The target is a uroporphyrinogen decarboxylase (URO-D) domain-containing protein from Clostridia.

Target sequence: MTSKERVLCAINHKTADRIPLDLGGTACSMVDKAYFQVKEYLKIDGDIEPYRKGSNVCYYDERILDKLEIDIRRVFAKQSEEYPIYHEDGTFSNEWGLVQRDTGLYVETVKNPLEDAEIEDLDSYLWPKAADMLDVTGMRARAEKLYEENEYAISLRMPCNGILEIACWLRGMENFMVDTITDPEFAHALIEKILDVQIEMYEYLLDQVGEYVDIVESGDDYGSQQSLLLSPEAYREFIFPARKRLNQAIKQKAPQAKIYLHSCGAIADIIEDLIDCGVDILNPVQTSAEGMDPVTLKNKFGDRICFHGAVDTQKAMVGSVEQVENEVKRLIDILGKDGGFILGSCNHIQSDIPPENVVRMFEYAKEYSKE

Starting minibinder sequence: MKFKPKNKEEGKEFVRILMRFAETDEHKPQYEAFVKENNLDLTDKEDSDKLWDFIYEEVKKKYS

The two are predicted to dock like this:
Amino acid sequence: MTSKERVLCAINHKTADRIPLDLGGTACSMVDKAYFQVKEYLKIDGDIEPYRKGSNVCYYDERILDKLEIDIRRVFAKQSEEYPIYHEDGTFSNEWGLVQRDTGLYVETVKNPLEDAEIEDLDSYLWPKAADMLDVTGMRARAEKLYEENEYAISLRMPCNGILEIACWLRGMENFMVDTITDPEFAHALIEKILDVQIEMYEYLLDQVGEYVDIVESGDDYGSQQSLLLSPEAYREFIFPARKRLNQAIKQKAPQAKIYLHSCGAIADIIEDLIDCGVDILNPVQTSAEGMDPVTLKNKFGDRICFHGAVDTQKAMVGSVEQVENEVKRLIDILGKDGGFILGSCNHIQSDIPPENVVRMFEYAKEYSKE
Amino acid sequence: MKFKPKNKEEGKEFVRILMRFAETDEHKPQYEAFVKENNLDLTDKEDSDKLWDFIYEEVKKKYS
């Protein structure tokens, strides 16, 4: 069974020859320092160029994926060299107009550009354009090569942050959440503008690779460790209709692709709504979050959604090799039943995780699940 | 029935309390008691809506 066939089994809720393994996607990669630690541990010589700057997750190194027998390969745009925009006062702006400053200890928000806006200001705002944000050079050629080789599942990494996150960047988090209660006309209008840009971005990339991809990735964090950030009713009114339209636009360009959503936290309350929006694959499945018990999730949703990630990076992966093995075994026994599971880290691998534990997670998953 | 804040700062305070209701020492016991006493299944839409109606009304009482 090829890696591509193995992944296709999982996302179609069929049993494969083993659990598919993933690394290098949306919120399922390595922070730069962890990347260099794993590269050194695996004795991989030679440097690669980062695919972006101004982030702490900047490397996509297939040599690591090859050694770890990862079943998925990514296609993605490079960051445009036009961004970020640096100002004379030492602040900088991102593609959406969020103004920030590096204090040396952290990056702080200096200005939410629409914090004092009225609805009329939304039409005059300088909304970004996909071609100014995304460098698609070489994307089609890479996707064609991977497709013709027919060895790996092909996934399009998300081109932009989520609808709720961008609304919070532009308006301010608390301001936007107040809008959902006191000014729903503004909240709806803001979401519509963001969605228009996001659809343009996905269509721009899918015009390059849409016929080749098996998975299209997206993300938007809807919960903290303990609860949702908005009520389910507010999500159904303001966010999920937009997410459904985004997913429909994706399916128009890539009808064969499954929709992947990254959403951290305590989101059990809304998983049914996410399925209704057309989400096929849920990442990262933070089992330590309130209400995210994997037995309950698998029993209720396991025939309708594929779980992706789940290996705890806060305790298990920072511990002993035996703790890593026990966590992997637990998740395979619960989530791996009857397909519908792709194993990887719960969020990006941090630099406090020993590189030998990263390697052991994938080796043990393969060894244990071959049965 | 909708909460109408006196000003922006009151609206933000209301939202902060809503967002953190399950986390703070003041409200976490109320949250846990309501879930337990009503035997709520958080993966069920109707039970989740009952929980959030409770949370909203409890926070709203602070501003009446």
């Amino acid at each position: 069974m090829t890696s591509k066939e193995r992944v296709l089994c999982a996302i179609n809720h069929k049993t494969a020859d083993r659990i598919p393994l993933d690394l290098g996607g949306t919120a399922c990669s390595m922070v730069d320092k962890a990347y260099f630690q794993v590269k050194e541990y695996l004795k991989i010589d030679g440097d690669i160029e980062p695919y972006r700057k101004g982030s702490n997750v900047c490397y996509y190194d297939e040599r690591i994926l090859d050694k770890l027998e990862i079943d998925i390969r990514r296609v993605f745009a490079k960051q445009s060299e036009e961004y970020p925009i640096y100002h004379e006062d030492g602040t900088f702006s991102n593609e959406w107009g969020l103004v920030q400053r590096d204090t040396g200890l952290y990056v702080e928000t200096v200005k939410n550009p629409l914090e004092d806006a009225e609805i009329e200001d939304l039409d005059s705002y300088l909304w970004p354009k996909a071609a100014d944000m995304l460098d698609v050079t070489g994307m089609r050629a890479r996707a064609e090569k991977l497709y013709e080789e027919n060895e790996y599942a092909i996934s399009l990494r998300m081109p932009c942050n989520g609808i709720l996150e961008i609304a919070c960047w532009l308006r301010g988090m608390e301001n936007f959440m107040v809008d959902t209660i006191t000014d729903p006309e503004f909240a709806h209008a803001l979401i519509e503008k963001i969605l228009d840009v996001q659809i343009e971005m996905y269509e721009y990339l899918l015009d390059q690779v849409g016929e080749y991809v098996d998975i299209v990735e997206s993300g938007d964090d809807y919960g903290s460790q303990q609860s949702l950030l908005l009520s389910p009713e507010a999500y159904r009114e303001f966010i999920f209709p937009a997410r459904k339209r985004l997913n429909q636009a994706i399916k128009q360009k890539a009808p064969q692709a499954k929709i992947y959503l990254h959403s951290c936290g305590a989101i059990a309350d809304i998983i049914e709504d996410l399925i209704d929006c057309g989400v096929d694959i849920l990442n990262p499945v933070q089992t330590s979050a309130e209400g995210m018990d994997p037995v309950t999730l698998k029993n209720k949703f396991g025939d309708r959604i594929c779980f992706h990630g789940a290996v705890d990076t806060q305790k298990a992966m920072v511990g002993s090799v035996e703790q890593v093995e026990n966590e992997v075994k637990r998740l395979i026994d619960i989530l791996g039943k009857d397909g519908g599971f792709i194993l990887g880290s719960c969020n990006h691998i941090q630099s406090d995780i020993p590189p030998e534990n990263v390697v052991r997670m994938f080796e043990y998953a393969k060894e244990y699940s071959k049965e | 029935m909708k909460f109408k804040p006196k000003n922006k700062e009151e609206g933000k305070e209301f939202v902060r309390i809503l967002m953190r209701f399950a986390e703070t020492d003041e409200h976490k016991p109320q949250y846990e008691a309501f879930v337990k006493e009503n035997n709520l299944d958080l993966t069920d839409k109707e039970d989740s809506d009952k929980l959030w109606d409770f949370i909203y009304e409890e926070v709203k009482k602070k501003y009446s």

All structures and changes in binding described here are computed predictions, not measurements.

## Design 1: G11M

What happens when G11M gives a glycine in the binder's first helix a side chain? Predicted binding is greatly reduced. G11 only grazes target V178, whereas M11 lies against V178, I181 and T182, and binder P5 loses its contact with T182. The added bulk may disturb an already close fit.

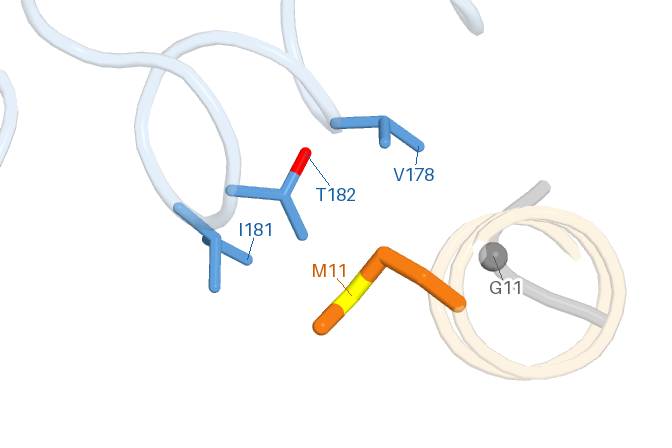
G11M beside target V178, I181 and T182, with the old residue gray, the new one orange and the target's residues blue. In every panel, a dashed line is a polar contact in that particular model; only those that persist from model to model count as bonds in the text.

## Design 2: D41P

How does D41P, in a binder loop, fare? It scores far below the parent sequence. D41 forms a salt bridge with target K300, and the proline variant cannot be placed reliably. Either the lost charge or a constrained backbone could be responsible.

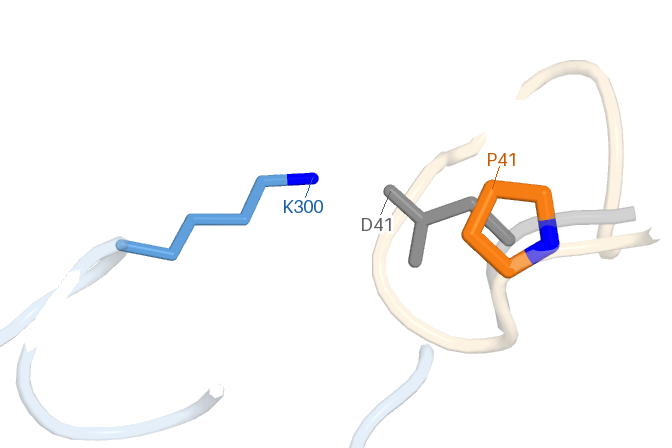
D41P with target K300.

## Design 3: R16Q

What does R16Q do in the first helix? The modelled interaction gets much weaker. Both side chains touch target E174, but arginine's salt bridge becomes a neutral hydrogen bond, suggesting that this glutamate prefers a positive partner.

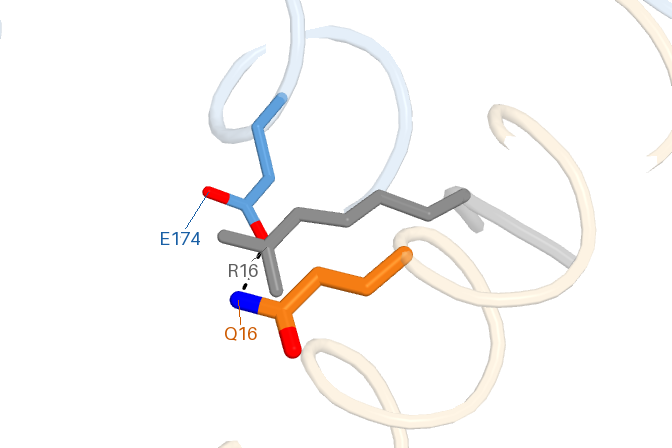
R16Q with target E174.

## Design 4: K45R

Does K45R, exchanging one positive residue for another in the third helix, matter? Predicted binding is improved, and this becomes the parent sequence. R45 keeps the salt bridges to target D273 and D276, the contact with E272 and the proximity to positive R236, while losing the packing against D273. Arginine's broader charged group may suit this acidic patch, though the contacts show no clear gain.

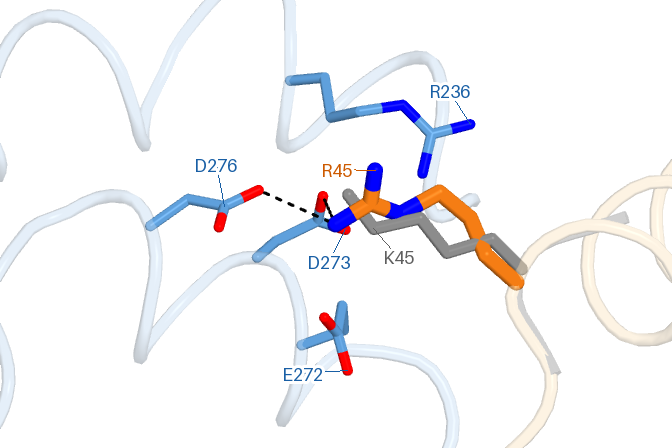
K45R among target R236, E272, D273 and D276.

## Design 5: L42R+W52Y

What comes of L42R+W52Y, in the loop and the third helix? The design scores above the parent sequence, and both changes are carried forward. R42 retains the backbone hydrogen bond to target D269, adds a salt bridge to it, and rests against D269 and G291. Y52 gives up tryptophan's contact with target L230, keeps L228, S231 and P232, and hydrogen-bonds to the L228 backbone. Either new polar contact could account for the gain.

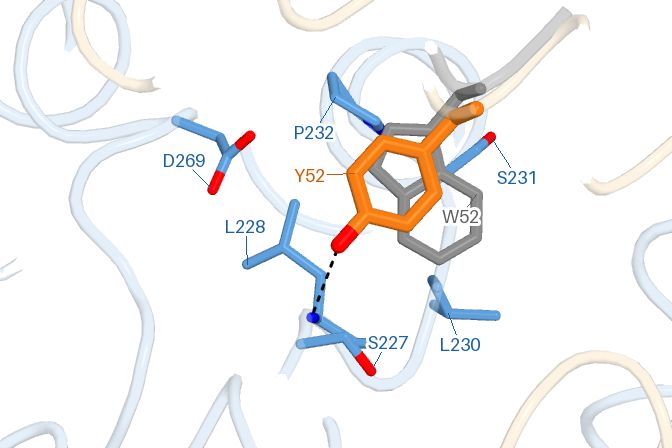
W52Y with target S227, L228, L230, S231, P232 and D269.

## Design 6: Y31P+S48V

How does the binder respond to Y31P+S48V, in its second and third helices? The pair is predicted to be very harmful. In the parent sequence, Y31 hydrogen-bonds to the backbone of target Q226, and S48 to target D269. No dependable arrangement emerges for the variant, but neither new side chain can form those bonds, and proline may distort its helix.

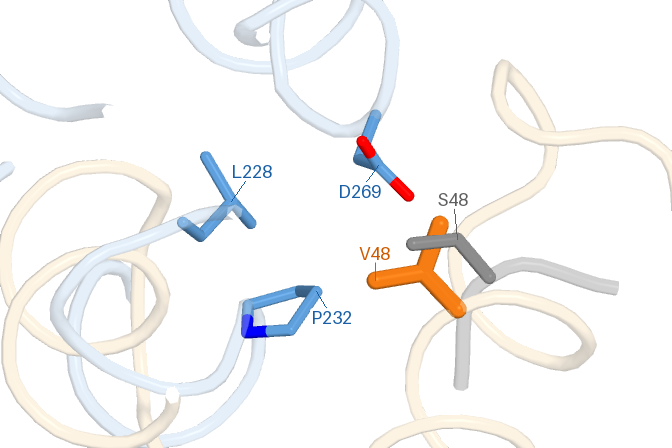
S48V laid onto the earlier design's pose, with target L228, P232 and D269.

## Design 7: D41Y+R42F

What if D41Y+R42F puts two aromatic rings in the loop? Predicted binding is sharply reduced. D41 by now only brushes target K300, while R42 pairs with target D269. Losing that salt bridge is a plausible cause, though the variant's placement is uncertain and the two changes cannot be separated.

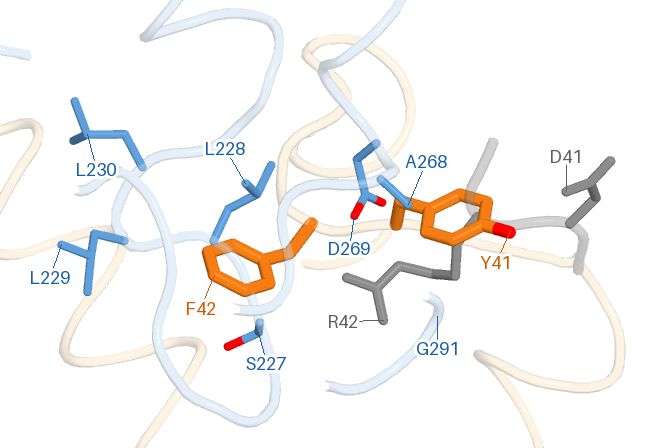
D41Y+R42F laid onto the earlier design's pose, near target A268, D269 and G291.

## Design 8: L18T+R42Q

Where does L18T+R42Q, in the first helix and the loop, land? It scores far below the parent sequence. Q42 keeps the backbone bond to target D269 but loses the salt bridge and the packing against D269 and G291. T18 loses leucine's faint touch on target I181, and binder M19 gains contact with target L229. The larger visible loss is at position 42, although threonine could also destabilize the helix.

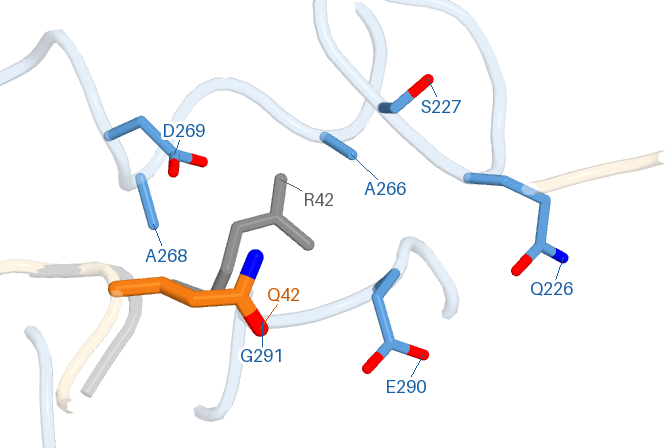
R42Q near target D269, E290 and G291.

## Design 9: F14I

What follows when F14I swaps hydrophobic side chains in the first helix? The modelled interaction gets weaker. F14 leans on target I181, whereas I14 makes no lasting contact, perhaps for lack of reach. Binder F3 picks up I181 and binder Y56 meets target S231, but R42 in the loop leaves target G291.

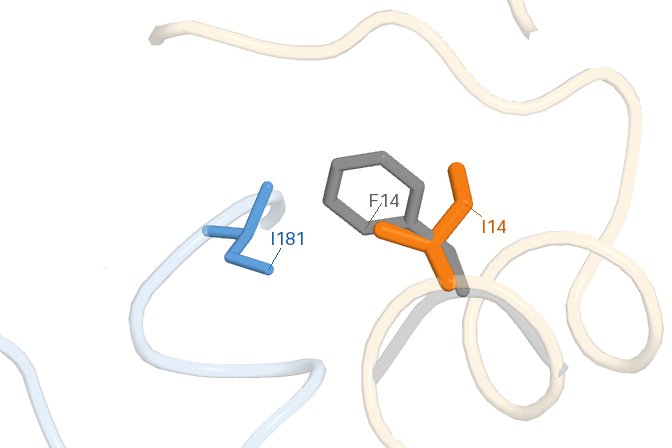
F14I with target I181.

## Design 10: E23Y

How does E23Y, in the loop after the first helix, turn out? Predicted binding is greatly reduced. E23 hydrogen-bonds to target S224 and lies against Q226. Y23 instead touches target M173, S224 and L229 without that bond. Elsewhere, binder K8 comes near the like-charged target R171, so the ring may both remove a polar contact and shift the binder.

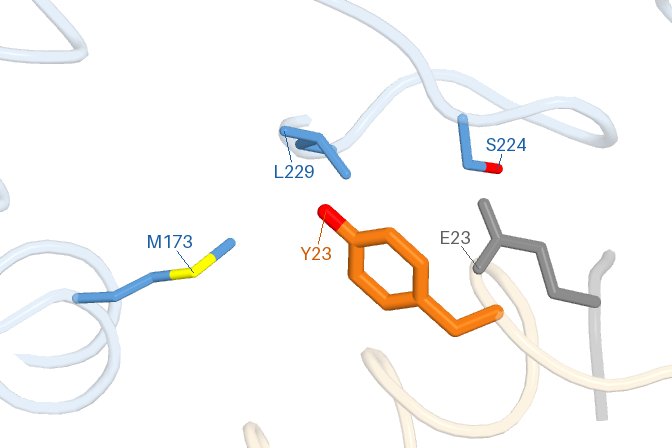
E23Y with target M173, S224 and L229, the old binder laid onto the new pose.

## Design 11: Y31R+R42E

What is the effect of Y31R+R42E, in the second helix and the following loop? The modelled interaction gets far weaker. R31 preserves the bond to the backbone of target Q226 and also touches E290. E42 keeps its backbone bond to target D269 but loses the salt bridge and sits near negative E290. Charge reversal in this acidic area is the likelier culprit, though it is not tested alone.

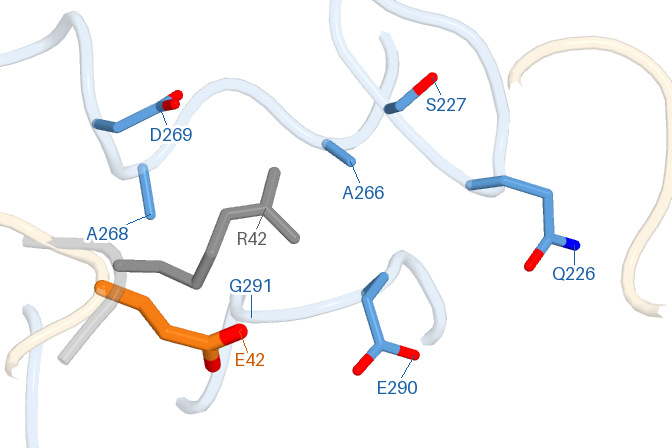
R42E near target Q226, D269, E290 and G291.

## Design 12: V15A+R16L

What about V15A+R16L, at neighbouring sites in the first helix? The pair is predicted to be harmful. A15 still touches target M177 and V178 but no longer E174, and L16 rests against E174 without a salt bridge. This again fits a preference for positive charge, although the contacts do not explain why the drop is smaller than with R16Q.

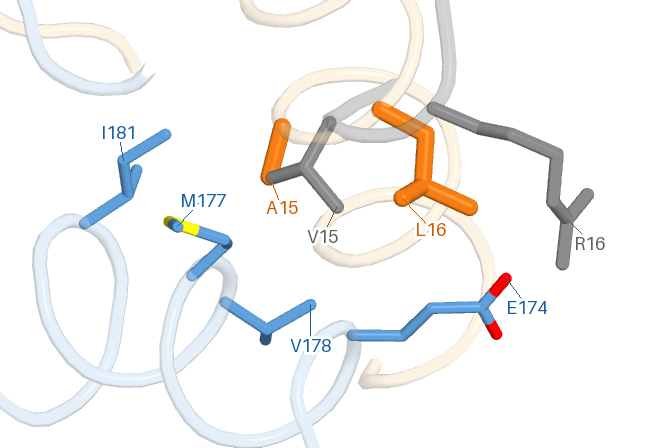
V15A+R16L with target E174, M177, V178 and I181.

## Design 13: R16H+T43E

How does R16H+T43E, in the first helix and the loop before the third, compare? It scores far below the parent sequence, with no trustworthy bound structure. Mostly neutral histidine is unlikely to replace R16's salt bridge to target E174. T43 hydrogen-bonds to target K300 and nestles against K300 and F301, a fit that the longer glutamate may spoil despite its complementary charge.

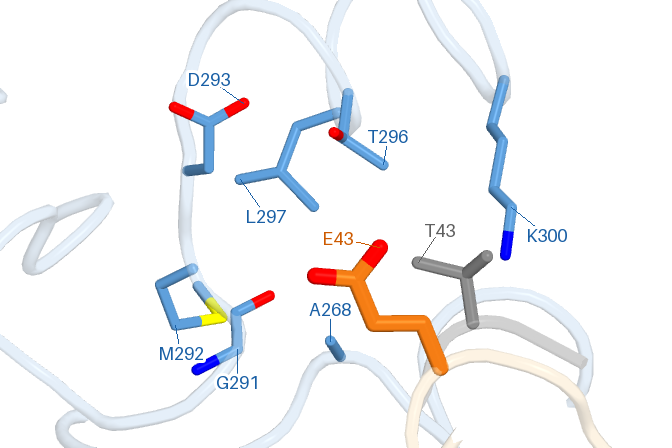
T43E near target D293, T296, L297 and K300.

## Design 14: F14L+D49L

What do two leucines, F14L+D49L, bring to the first and third helices? Predicted binding is strongly reduced. L14 scarcely reaches target I181, and L49 trades aspartate's salt bridge with target R236 for contact with E233. Both losses may contribute, despite a new hydrogen bond from binder Y56 to target S231.

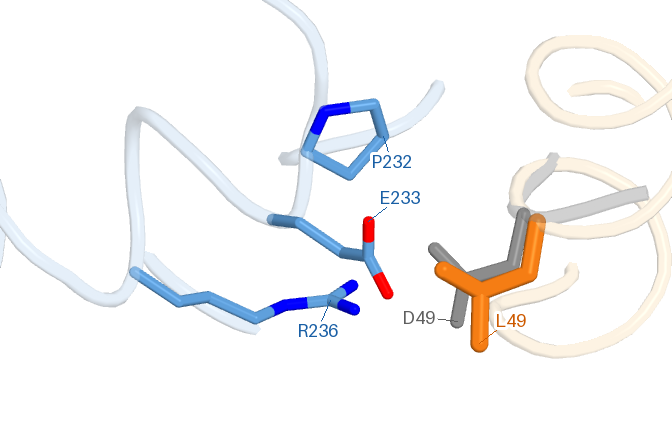
D49L with target P232, E233 and R236.

## What this target wants

The best design is design 5, carrying L42R+K45R+W52Y. It scores far above the starting sequence, and its interface is modelled with confidence.

Final sequence: MKFKPKNKEEGKEFVRILMRFAETDEHKPQYEAFVKENNLDRTDREDSDKLYDFIYEEVKKKYS

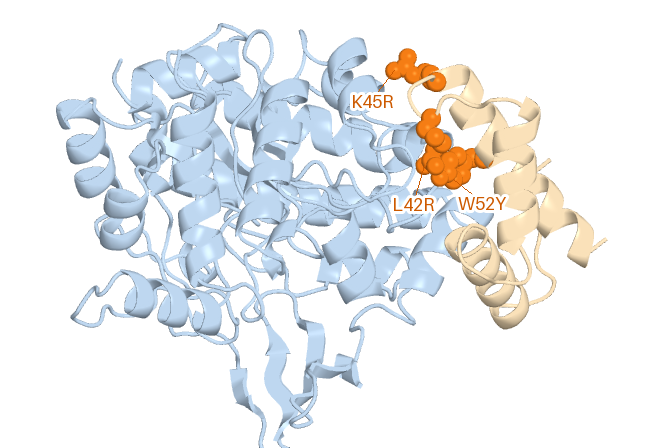
The final complex, with the target pale blue, the binder pale orange and the side chains of L42R+K45R+W52Y as orange spheres.

The predictions favor arginines at binder positions 42 and 45, facing target D269, D273 and D276, and tyrosine at 52, bonding to the backbone of target L228, although the gain from 42 and 52 is seen only jointly. They also favor keeping a positive residue at 16 for target E174 and an acidic one at 49 for target R236.

In the first helix, F14, V15 and M19 supply hydrophobic cover for target M173, M177, V178 and I181. Binder E23, Y31, T43 and S48 provide hydrogen bonds, though the evidence for the last three comes from paired changes.

The predictions disfavor bulk at binder position 11, an aromatic ring at 23, smaller side chains at 14, loss of positive charge at 16 or 42, and proline at 41 or possibly 31.